# Editing a minibinder against a bacterial HIT domain-containing protein

Target, a bacterial HIT domain-containing protein: MSFLLHPRLDADTVVLGELPLCRVLLSLDGRYPWVVLVPRREGIREIHELSTEDRAVLVEECAAISQAMQTTLSADKMNVAALGNMVPQLHVHVVARYEGDDAWPGAIWGAHPPLSYLGEQRAARIAQLRAAFGDIVAFEPGAERPE

Starting minibinder: GERARERELQRLNFELVERAVDIIDRHGDSDELRRVLRDAERAFRGEPDWLISFVARLMRAAERSGSEDRVISLLEEFPDLWRAHQELGRPSYI

Predicted starting complex, target first:
């Protein structure tokens, strides 16, 4: 059975690439630098449903992504969360935060409507993050696709 | 099973999006697009997440072709697609 990304996640993101366990997505909400990791395991809704091995891999992949993002984006903080009430497919948000960003010091979920990336900003962010993630062992960047 | 249904919905989404995006990219007439929109609303009856995915892809095509206002007007003719379009602008809870 091939892995299927939940249609709402598919609608709200573009693919940055793949890690051994997770598909790595960029949220189309340009308000925040916002990456989403989705373990490619069929039927998994909760972290505790993953095998012990996959849970360890998930944590390592989140940490690697978080570190790469914080470094390249000079973020004041990283927020890492899994929220499944609307999209039950297990996914982990990794969000770069800045003092003074639109939701600071609160959580981003439910705070503001999405803000589209403008002009070349989305392509620039994709290239920036793919380059930053290129130093992560086994990161495979996604192919360029029309948006 | 549930997996078979999800795969069928994905297949339908690819087909319908491809048809709609082709029409939008080549500035096809509104009746061509209406037929695809009707098919999509029928195919995704009771499937709001798939309607949202379909509309999101259409709006990306509309943006790059400069036809947002026209596509939005056509979506307004279809209640479930219009609701999906409105959902795209709400604060995210994903």
């Amino acid at each position: 059975m091939s892995f299927l990304l939940h249609p709402r996640l598919d609608a709200d993101t573009v693919v940055l690439g793949e890690l051994p366990l997770c598909r790595v997505l960029l949220s189309l909400d340009g308000r925040y630098p916002w990456v989403v990791l989705v373990p490619r395991r069929e039927g998994i809704r909760e972290i505790h449903e993953l095998s012990t091995e996959d849970r360890a891999v998930l944590v390592e992949e989140c940490a690697a992504i978080s570190q790469a993002m914080q470094t390249t984006l000079s973020a004041d903080k990283m927020n890492v969360a899994a929220l499944g009430n609307m999209v039950p497919q297990l996914h982990v948000h990794v969000v770069a935060r800045y003092e003074g960003d639109d939701a600071w010091p609160g959580a981003i979920w439910g705070a503001h409507p999405p803000l589209s990336y403008l002009g070349e900003q989305r392509a620039a962010r994709i290239a920036q993050l793919r380059a930053a993630f290129g130093d992560i062992v086994a990161f495979e960047p996604g192919a360029e696709r029309p948006e | 099973g549930e997996r078979a249904r999800e795969r069928e919905l994905q297949r339908l989404n690819f087909e319908l999006v491809e048809r709609a995006v082709d029409i939008i990219d080549r500035h096809g007439d509104s009746d061509e697009l209406r037929r695809v929109l009707r098919d999509a609303e029928r195919a995704f009856r009771g499937e709001p997440d798939w309607l949202i995915s379909f509309v999101a892809r259409l709006m990306r095509a509309a943006e790059r072709s400069g036809s947002e206002d026209r596509v939005i007007s056509l979506l307004e003719e279809f209640p479930d697609l219009w609701r999906a379009h409105q959902e795209l602008g709400r604060p995210s809870y994903i």

All structures and outcomes described here are computed predictions rather than laboratory measurements.

## Helices 1 and 3 and the target's N-terminal region

Trial 1 changes the binder's glutamine 10 to tyrosine and phenylalanine 14 to histidine in helix 1, and tryptophan 50 to tyrosine in helix 3. Gln10 rests against target Leu4 and Trp50 against target Pro7, while Phe14 has no lasting contact. Predicted binding is stronger, and the variant becomes the current lead. Both tyrosines keep the old partners, and His14 hydrogen-bonds to target Asp10 and Arg145. These polar contacts may explain the gain, though no edit is tested alone.

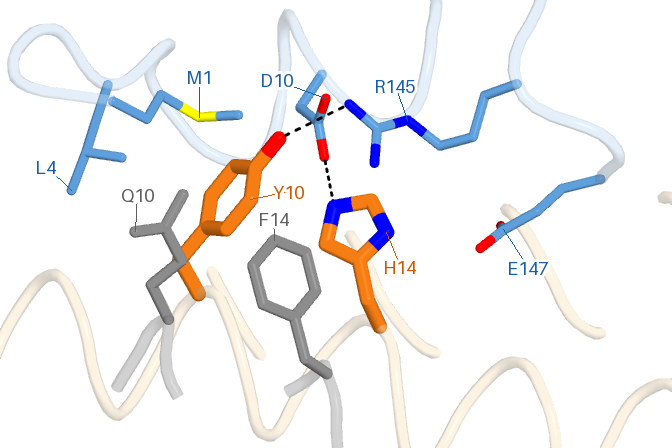
Glutamine 10 to tyrosine and phenylalanine 14 to histidine near target Leu4, Asp10 and Arg145, with old side chains gray, new ones orange and target residues blue. These views use one predicted model apiece and draw its polar contacts as dashes; a bond that most other predictions lack is treated as absent in the text.

Trial 2 changes arginine 7 to glutamate, histidine 14 to aspartate and serine 53 to histidine. Arg7 and Ser53 hydrogen-bond to the target backbone at Met1 and Pro7, respectively, and His14 to target Asp10 and Arg145. The result is weaker predicted binding. His53 gains a hydrogen bond to target Asp10, but Glu7 only grazes target Leu4 and Asp14 disengages. The losses along helix 1 probably outweigh the new bond.

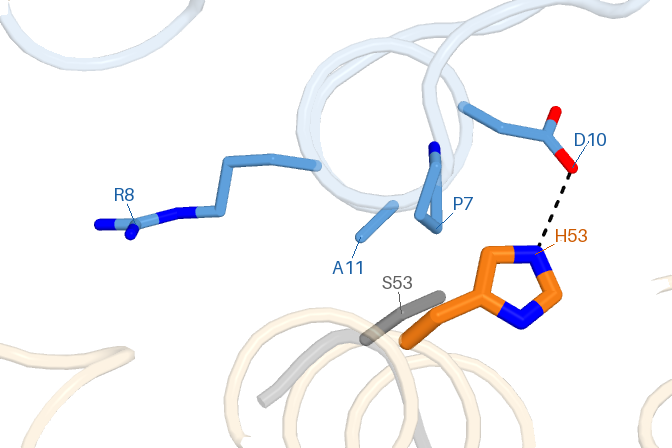
Serine 53 to histidine beside target Pro7, Asp10 and Ala11.

Trial 3 returns to the current lead and changes arginine 7 to methionine, tyrosine 50 to tryptophan and arginine 57 to alanine. Arg7 meets the target's N-terminus, Tyr50 touches its Pro7, and Arg57 forms a salt bridge with its Asp10. Predicted binding is much weaker, and the binder cannot be placed reliably. Since the starting design accommodates Trp50, losing the arginines is the likelier cause.

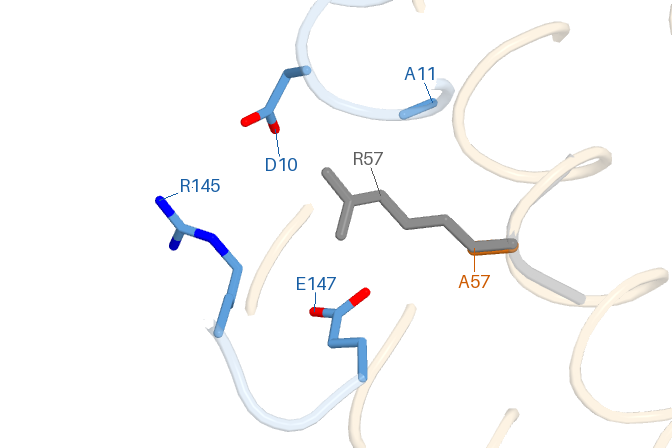
Arginine 57 to alanine, overlaid on the current lead's pose near target Asp10, Ala11 and Arg145.

In trial 4, the edits are histidine 14 to glutamine, serine 53 to tyrosine and valine 71 to leucine. His14 bonds to target Asp10 and Arg145, Ser53 sits against target Pro7, and Val71 in helix 4 has no regular target partner. Predicted binding falls sharply. No dependable arrangement emerges, but tyrosine may be too bulky for a position so close to the target backbone.

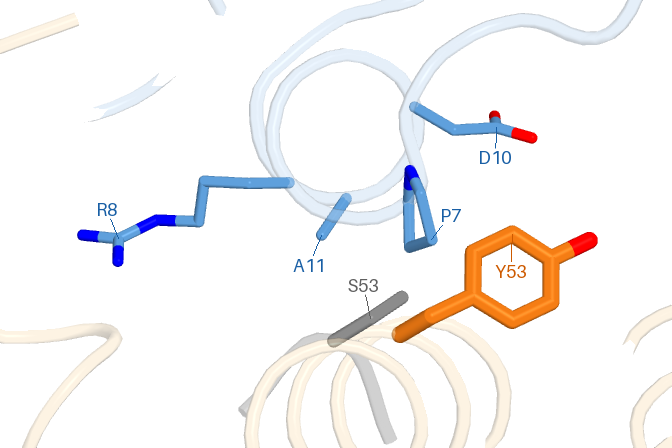
Serine 53 to tyrosine with target Pro7, Arg8, Asp10 and Ala11.

## Helix 3 and the binder's tail

Trial 5 changes histidine 14 to glycine, arginine 60 to valine and the terminal isoleucine 94 to threonine. His14 engages target Asp10 and Arg145, and Arg60 pairs with target Asp12. Ile94 lies against the target's Leu9, Asp12 and Trp34, with backbone hydrogen bonds to target His91 and His93. The variant is predicted to bind far more weakly, and its placement is uncertain. Lost polar contacts and glycine's tendency to loosen helices could both contribute.

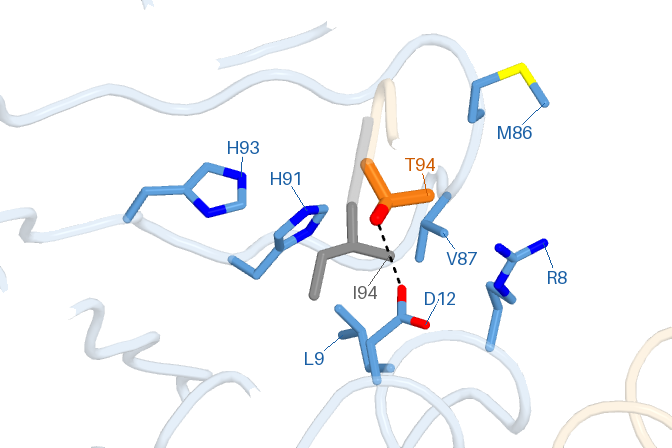
Isoleucine 94 to threonine among target Leu9, Asp12, His91 and His93.

Trial 6 changes valine 17 to methionine, aspartate 49 to leucine and isoleucine 52 to histidine. Val17 makes no persistent contact, Asp49 hydrogen-bonds to target His6, and both Asp49 and Ile52 touch target Arg8. Much weaker predicted binding follows, without a trustworthy model of the complex. Removing an acid beside the target's histidine and arginine may spoil a useful polar match.

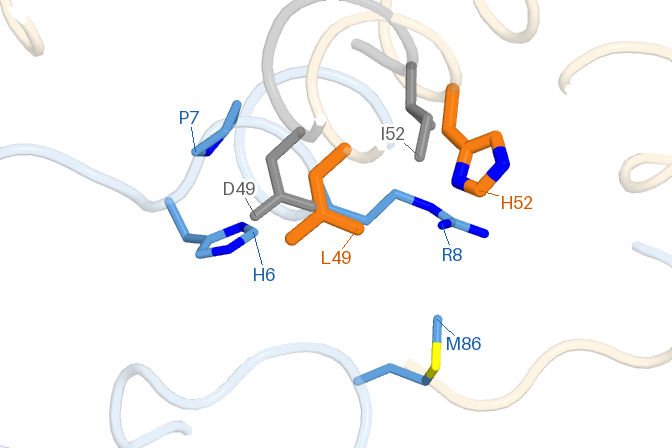
Aspartate 49 to leucine and isoleucine 52 to histidine near target His6, Pro7 and Arg8.

Trial 7 stays within helix 3: arginine 57 to lysine, arginine 60 to histidine and glutamate 63 to threonine. On the target, Arg57 bonds to Asp10, Arg60 to Asp12 and the Ala11 backbone, and Glu63 to Ser116. Predicted binding is weaker. Lys57 keeps the salt bridge but loses a hydrogen bond to the target backbone, His60 retains only contact with target Leu28, and Thr63 scarcely reaches target Ser116. Arginine's length and multiple hydrogen-bond donors appear to suit this acidic stretch.

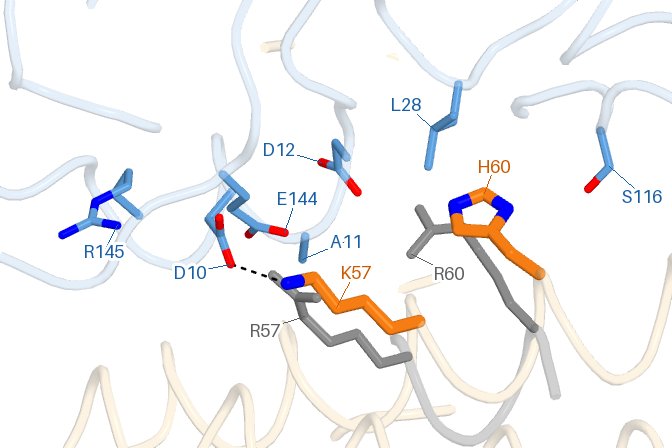
Arginine 57 to lysine and arginine 60 to histidine with target Asp10, Ala11, Asp12 and Leu28.

Trial 8 changes glutamate 2 to arginine, asparagine 13 to phenylalanine and isoleucine 94 to aspartate. Glu2 and Asn13 lack stable target contacts, while Ile94 lies against target Leu9, Asp12 and Trp34. Predicted binding is much stronger, and all three edits join the current lead.

The binder shifts on the target. Asp94 keeps the backbone bonds to target His91 and His93 and adds hydrogen bonds to the backbone of target Asn85, Met86 and Val87. A loop's backbone amides can cradle a carboxylate, which plausibly happens here. Phe13 settles against target Pro7 and Asp10, and the unchanged Glu6 gains a salt bridge to target Arg45, although Arg2 brings a like charge near that arginine. The gain cannot be assigned to a single edit.

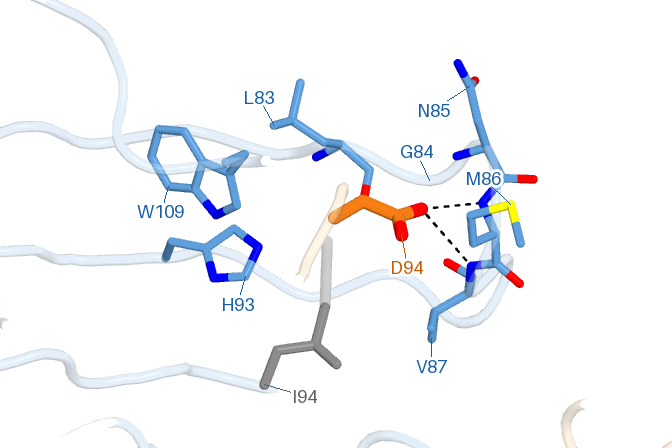
Isoleucine 94 to aspartate beside the target loop from Leu83 to Val87 and target His93.

## Charged and aromatic positions on the helical face

Trial 9 changes serine 53 to phenylalanine, arginine 57 to tyrosine and arginine 60 to valine. In the current lead, these positions meet target Pro7, Asp10 and Ala11, respectively. Predicted binding drops steeply, leaving no reliable pose. Bulk at position 53, together with the loss of the arginines' salt bridge and hydrogen bond, is a plausible cause.

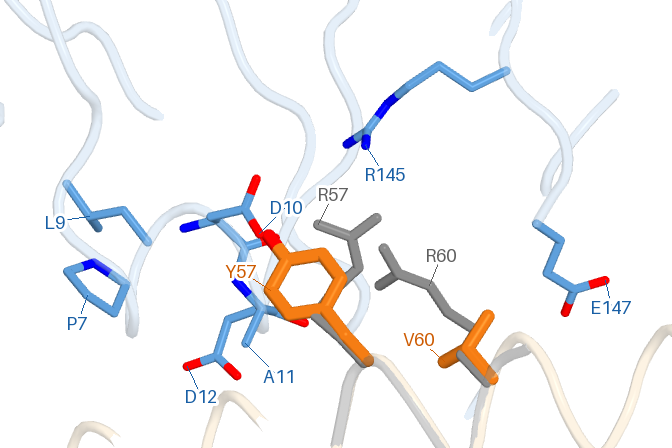
Arginine 57 to tyrosine and arginine 60 to valine, overlaid on the current lead's pose near target Asp10, Ala11 and Asp12.

Trial 10 changes glutamate 6 to arginine, phenylalanine 13 to isoleucine and arginine 64 to lysine. Glu6 pairs with target Arg45, Phe13 covers target Pro7 and Asp10, and Arg64 touches target Pro146 and Glu147. Binding is predicted to be far weaker. The new contacts cannot be read with confidence, but reversing the charge at position 6 probably turns attraction into repulsion.

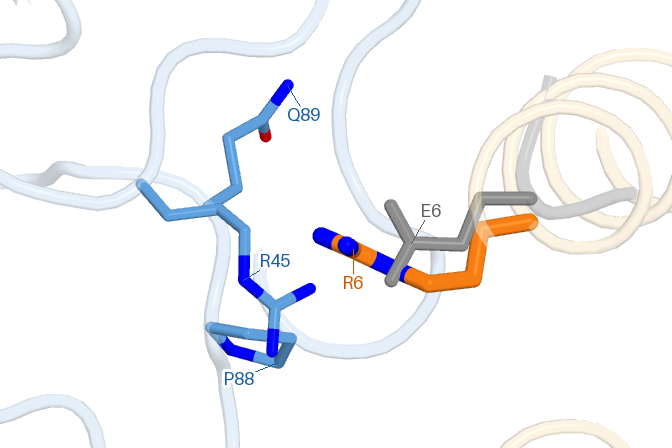
Glutamate 6 to arginine, superimposed on the current lead's pose near target Arg45, Pro88 and Gln89.

In trial 11, the edits are tyrosine 10 to phenylalanine, phenylalanine 13 to histidine and serine 53 to glutamate. The original residues all touch target Pro7, and Tyr10 also meets target Leu4 and His6. Predicted binding weakens greatly, with no clear docking arrangement. A more polar ring and a new charge may suit the nonpolar proline poorly, while the role of the tyrosine hydroxyl remains unresolved.

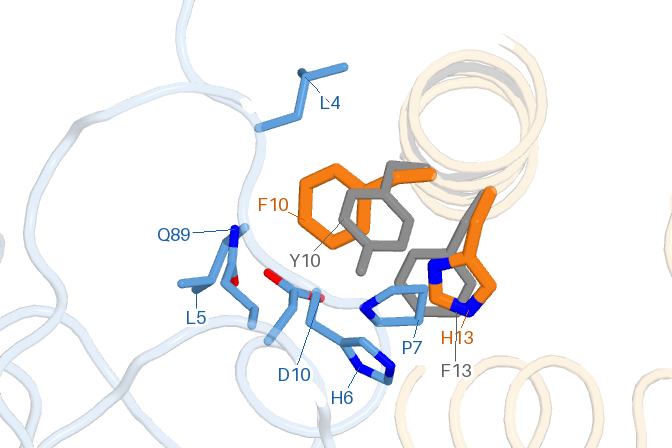
Tyrosine 10 to phenylalanine and phenylalanine 13 to histidine, overlaid on the current lead's pose near target Leu4, His6 and Pro7.

## The tail and the helices together

Trial 12 changes arginine 7 to leucine, serine 92 to aspartate and aspartate 94 to valine. Arg7 forms a salt bridge with target Glu42, Ser92 pairs backbone to backbone with target Gly110, and Asp94 bonds to the target's Asn85 to Val87 loop. Predicted binding is weaker. Leu7 still touches target Glu42 but cannot pair with its charge. Asp92 gains a salt bridge to target Arg8 while approaching the like-charged target Asp12, and Val94 merely leans on target Leu83 and Trp109. The tail's lost hydrogen bonds likely account for part of the decline.

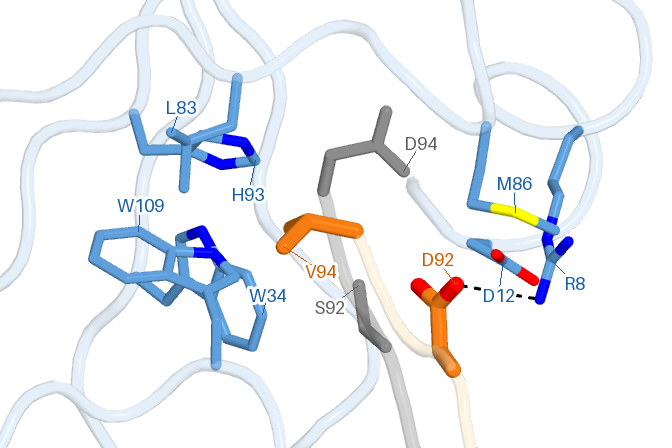
Aspartate 94 to valine and serine 92 to aspartate with target Arg8, Asp12, Leu83 and Trp109.

Trial 13 changes tyrosine 10 to serine, arginine 90 to leucine and proline 91 to threonine. Tyr10 spans target Leu4, His6 and Pro7, Arg90 brushes target Pro114, and Pro91 rests on target Gly110, His112 and Pro113. The outcome is far weaker predicted binding and an uncertain pose. Serine offers little packing surface, and removing proline may leave the tail too flexible.

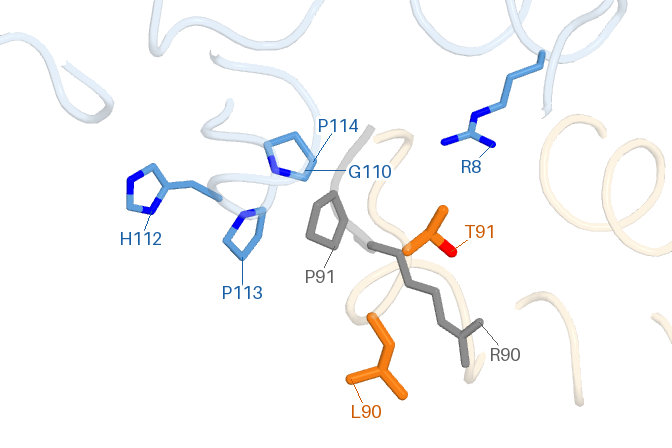
Proline 91 to threonine and arginine 90 to leucine, superimposed on the current lead's pose near target Gly110, His112, Pro113 and Pro114.

Trial 14 changes glutamate 6 to valine, alanine 56 to serine and serine 92 to asparagine. Glu6 pairs with target Arg45, Ala56 lightly touches target Ala11, and Ser92 bonds to target Gly110. Predicted binding is much weaker. Ser56 and Asn92 add hydrogen bonds to the target's Ala11 backbone and Asp29, respectively. However, Val6 cannot form the salt bridge, and Tyr10 loses contact with target His6 and Pro7, suggesting that anchoring helix 1 matters more than the added bonds.

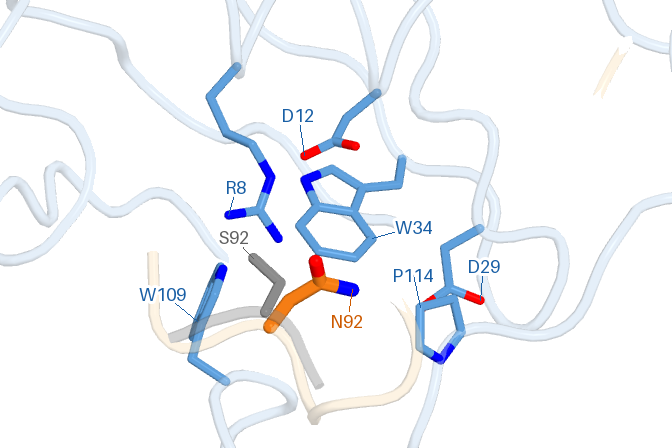
Serine 92 to asparagine near target Asp29, Trp34 and Trp109.

Trial 15 changes glutamate 6 to arginine, arginine 64 to alanine and tyrosine 93 to histidine. Glu6 engages target Arg45, Arg64 the target's C-terminus, and Tyr93 target Gly110. Predicted binding falls far below that of the current lead, and no placement is convincing. Repulsion at position 6 is again plausible, although both trials with Arg6 also remove Arg64.

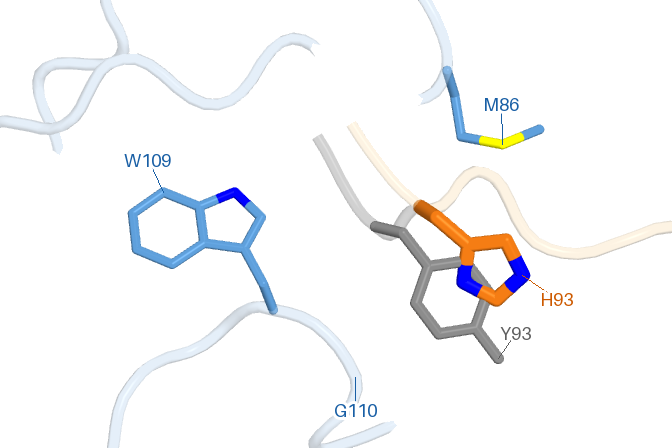
Tyrosine 93 to histidine beside target Met86, Trp109 and Gly110.

Trial 16 changes glutamate 6 to tryptophan, aspartate 49 to isoleucine and serine 53 to tyrosine. Glu6 pairs with target Arg45, Asp49 now only skims target Met86, and Ser53 touches target Pro7. The variant shows much weaker predicted binding. Its contacts are uncertain, but a lost salt bridge and crowding at position 53 would fit the earlier trials.

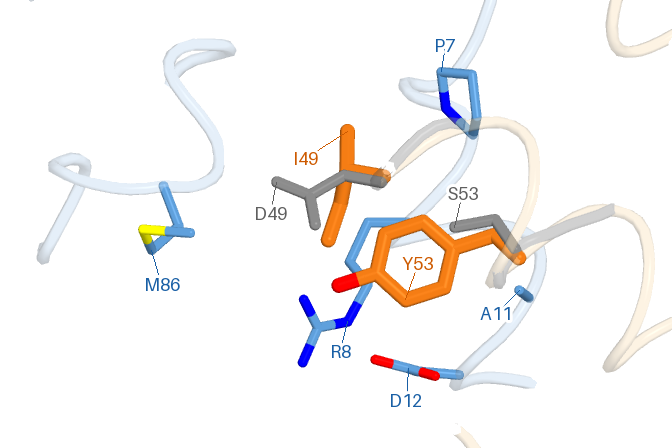
Serine 53 to tyrosine and aspartate 49 to isoleucine, overlaid on the current lead's pose near target Pro7, Arg8 and Met86.

## The whole interface

The best design comes from trial 8 and carries the edits of trials 1 and 8. Its interface is modelled with confidence, and its predicted binding is much stronger than that of the starting design.

Final minibinder: GRRARERELYRLFHELVERAVDIIDRHGDSDELRRVLRDAERAFRGEPDYLISFVARLMRAAERSGSEDRVISLLEEFPDLWRAHQELGRPSYD

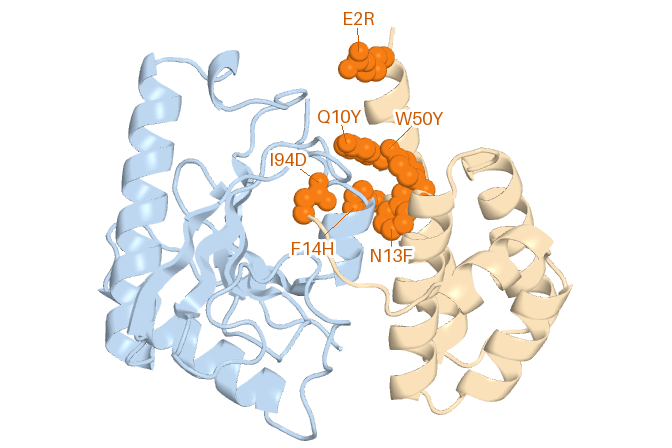
The final complex, with the target pale blue, the binder pale orange and side chains that differ from the start as orange spheres.

The predictions favor a binder that holds this target with two helices and a tail, though grouped edits make each positional preference an inference. On the helices, they favor aromatic Tyr10 and Phe13 around target Pro7, with His14 and Tyr50 nearby and a small serine at position 53. They also favor matched polar partners: Glu6 for target Arg45, Arg7 for target Glu42, Arg57 for target Asp10, and Arg60 for the backbone of target Ala11. In the tail, they favor Pro91, Ser92 and Tyr93 against target Gly110, followed by an aspartate that bonds to the target's Asn85 to Val87 loop. They disfavor enlarging position 53, removing the acid at position 6, replacing the interface arginines, or giving up these contacts for new hydrogen bonds elsewhere.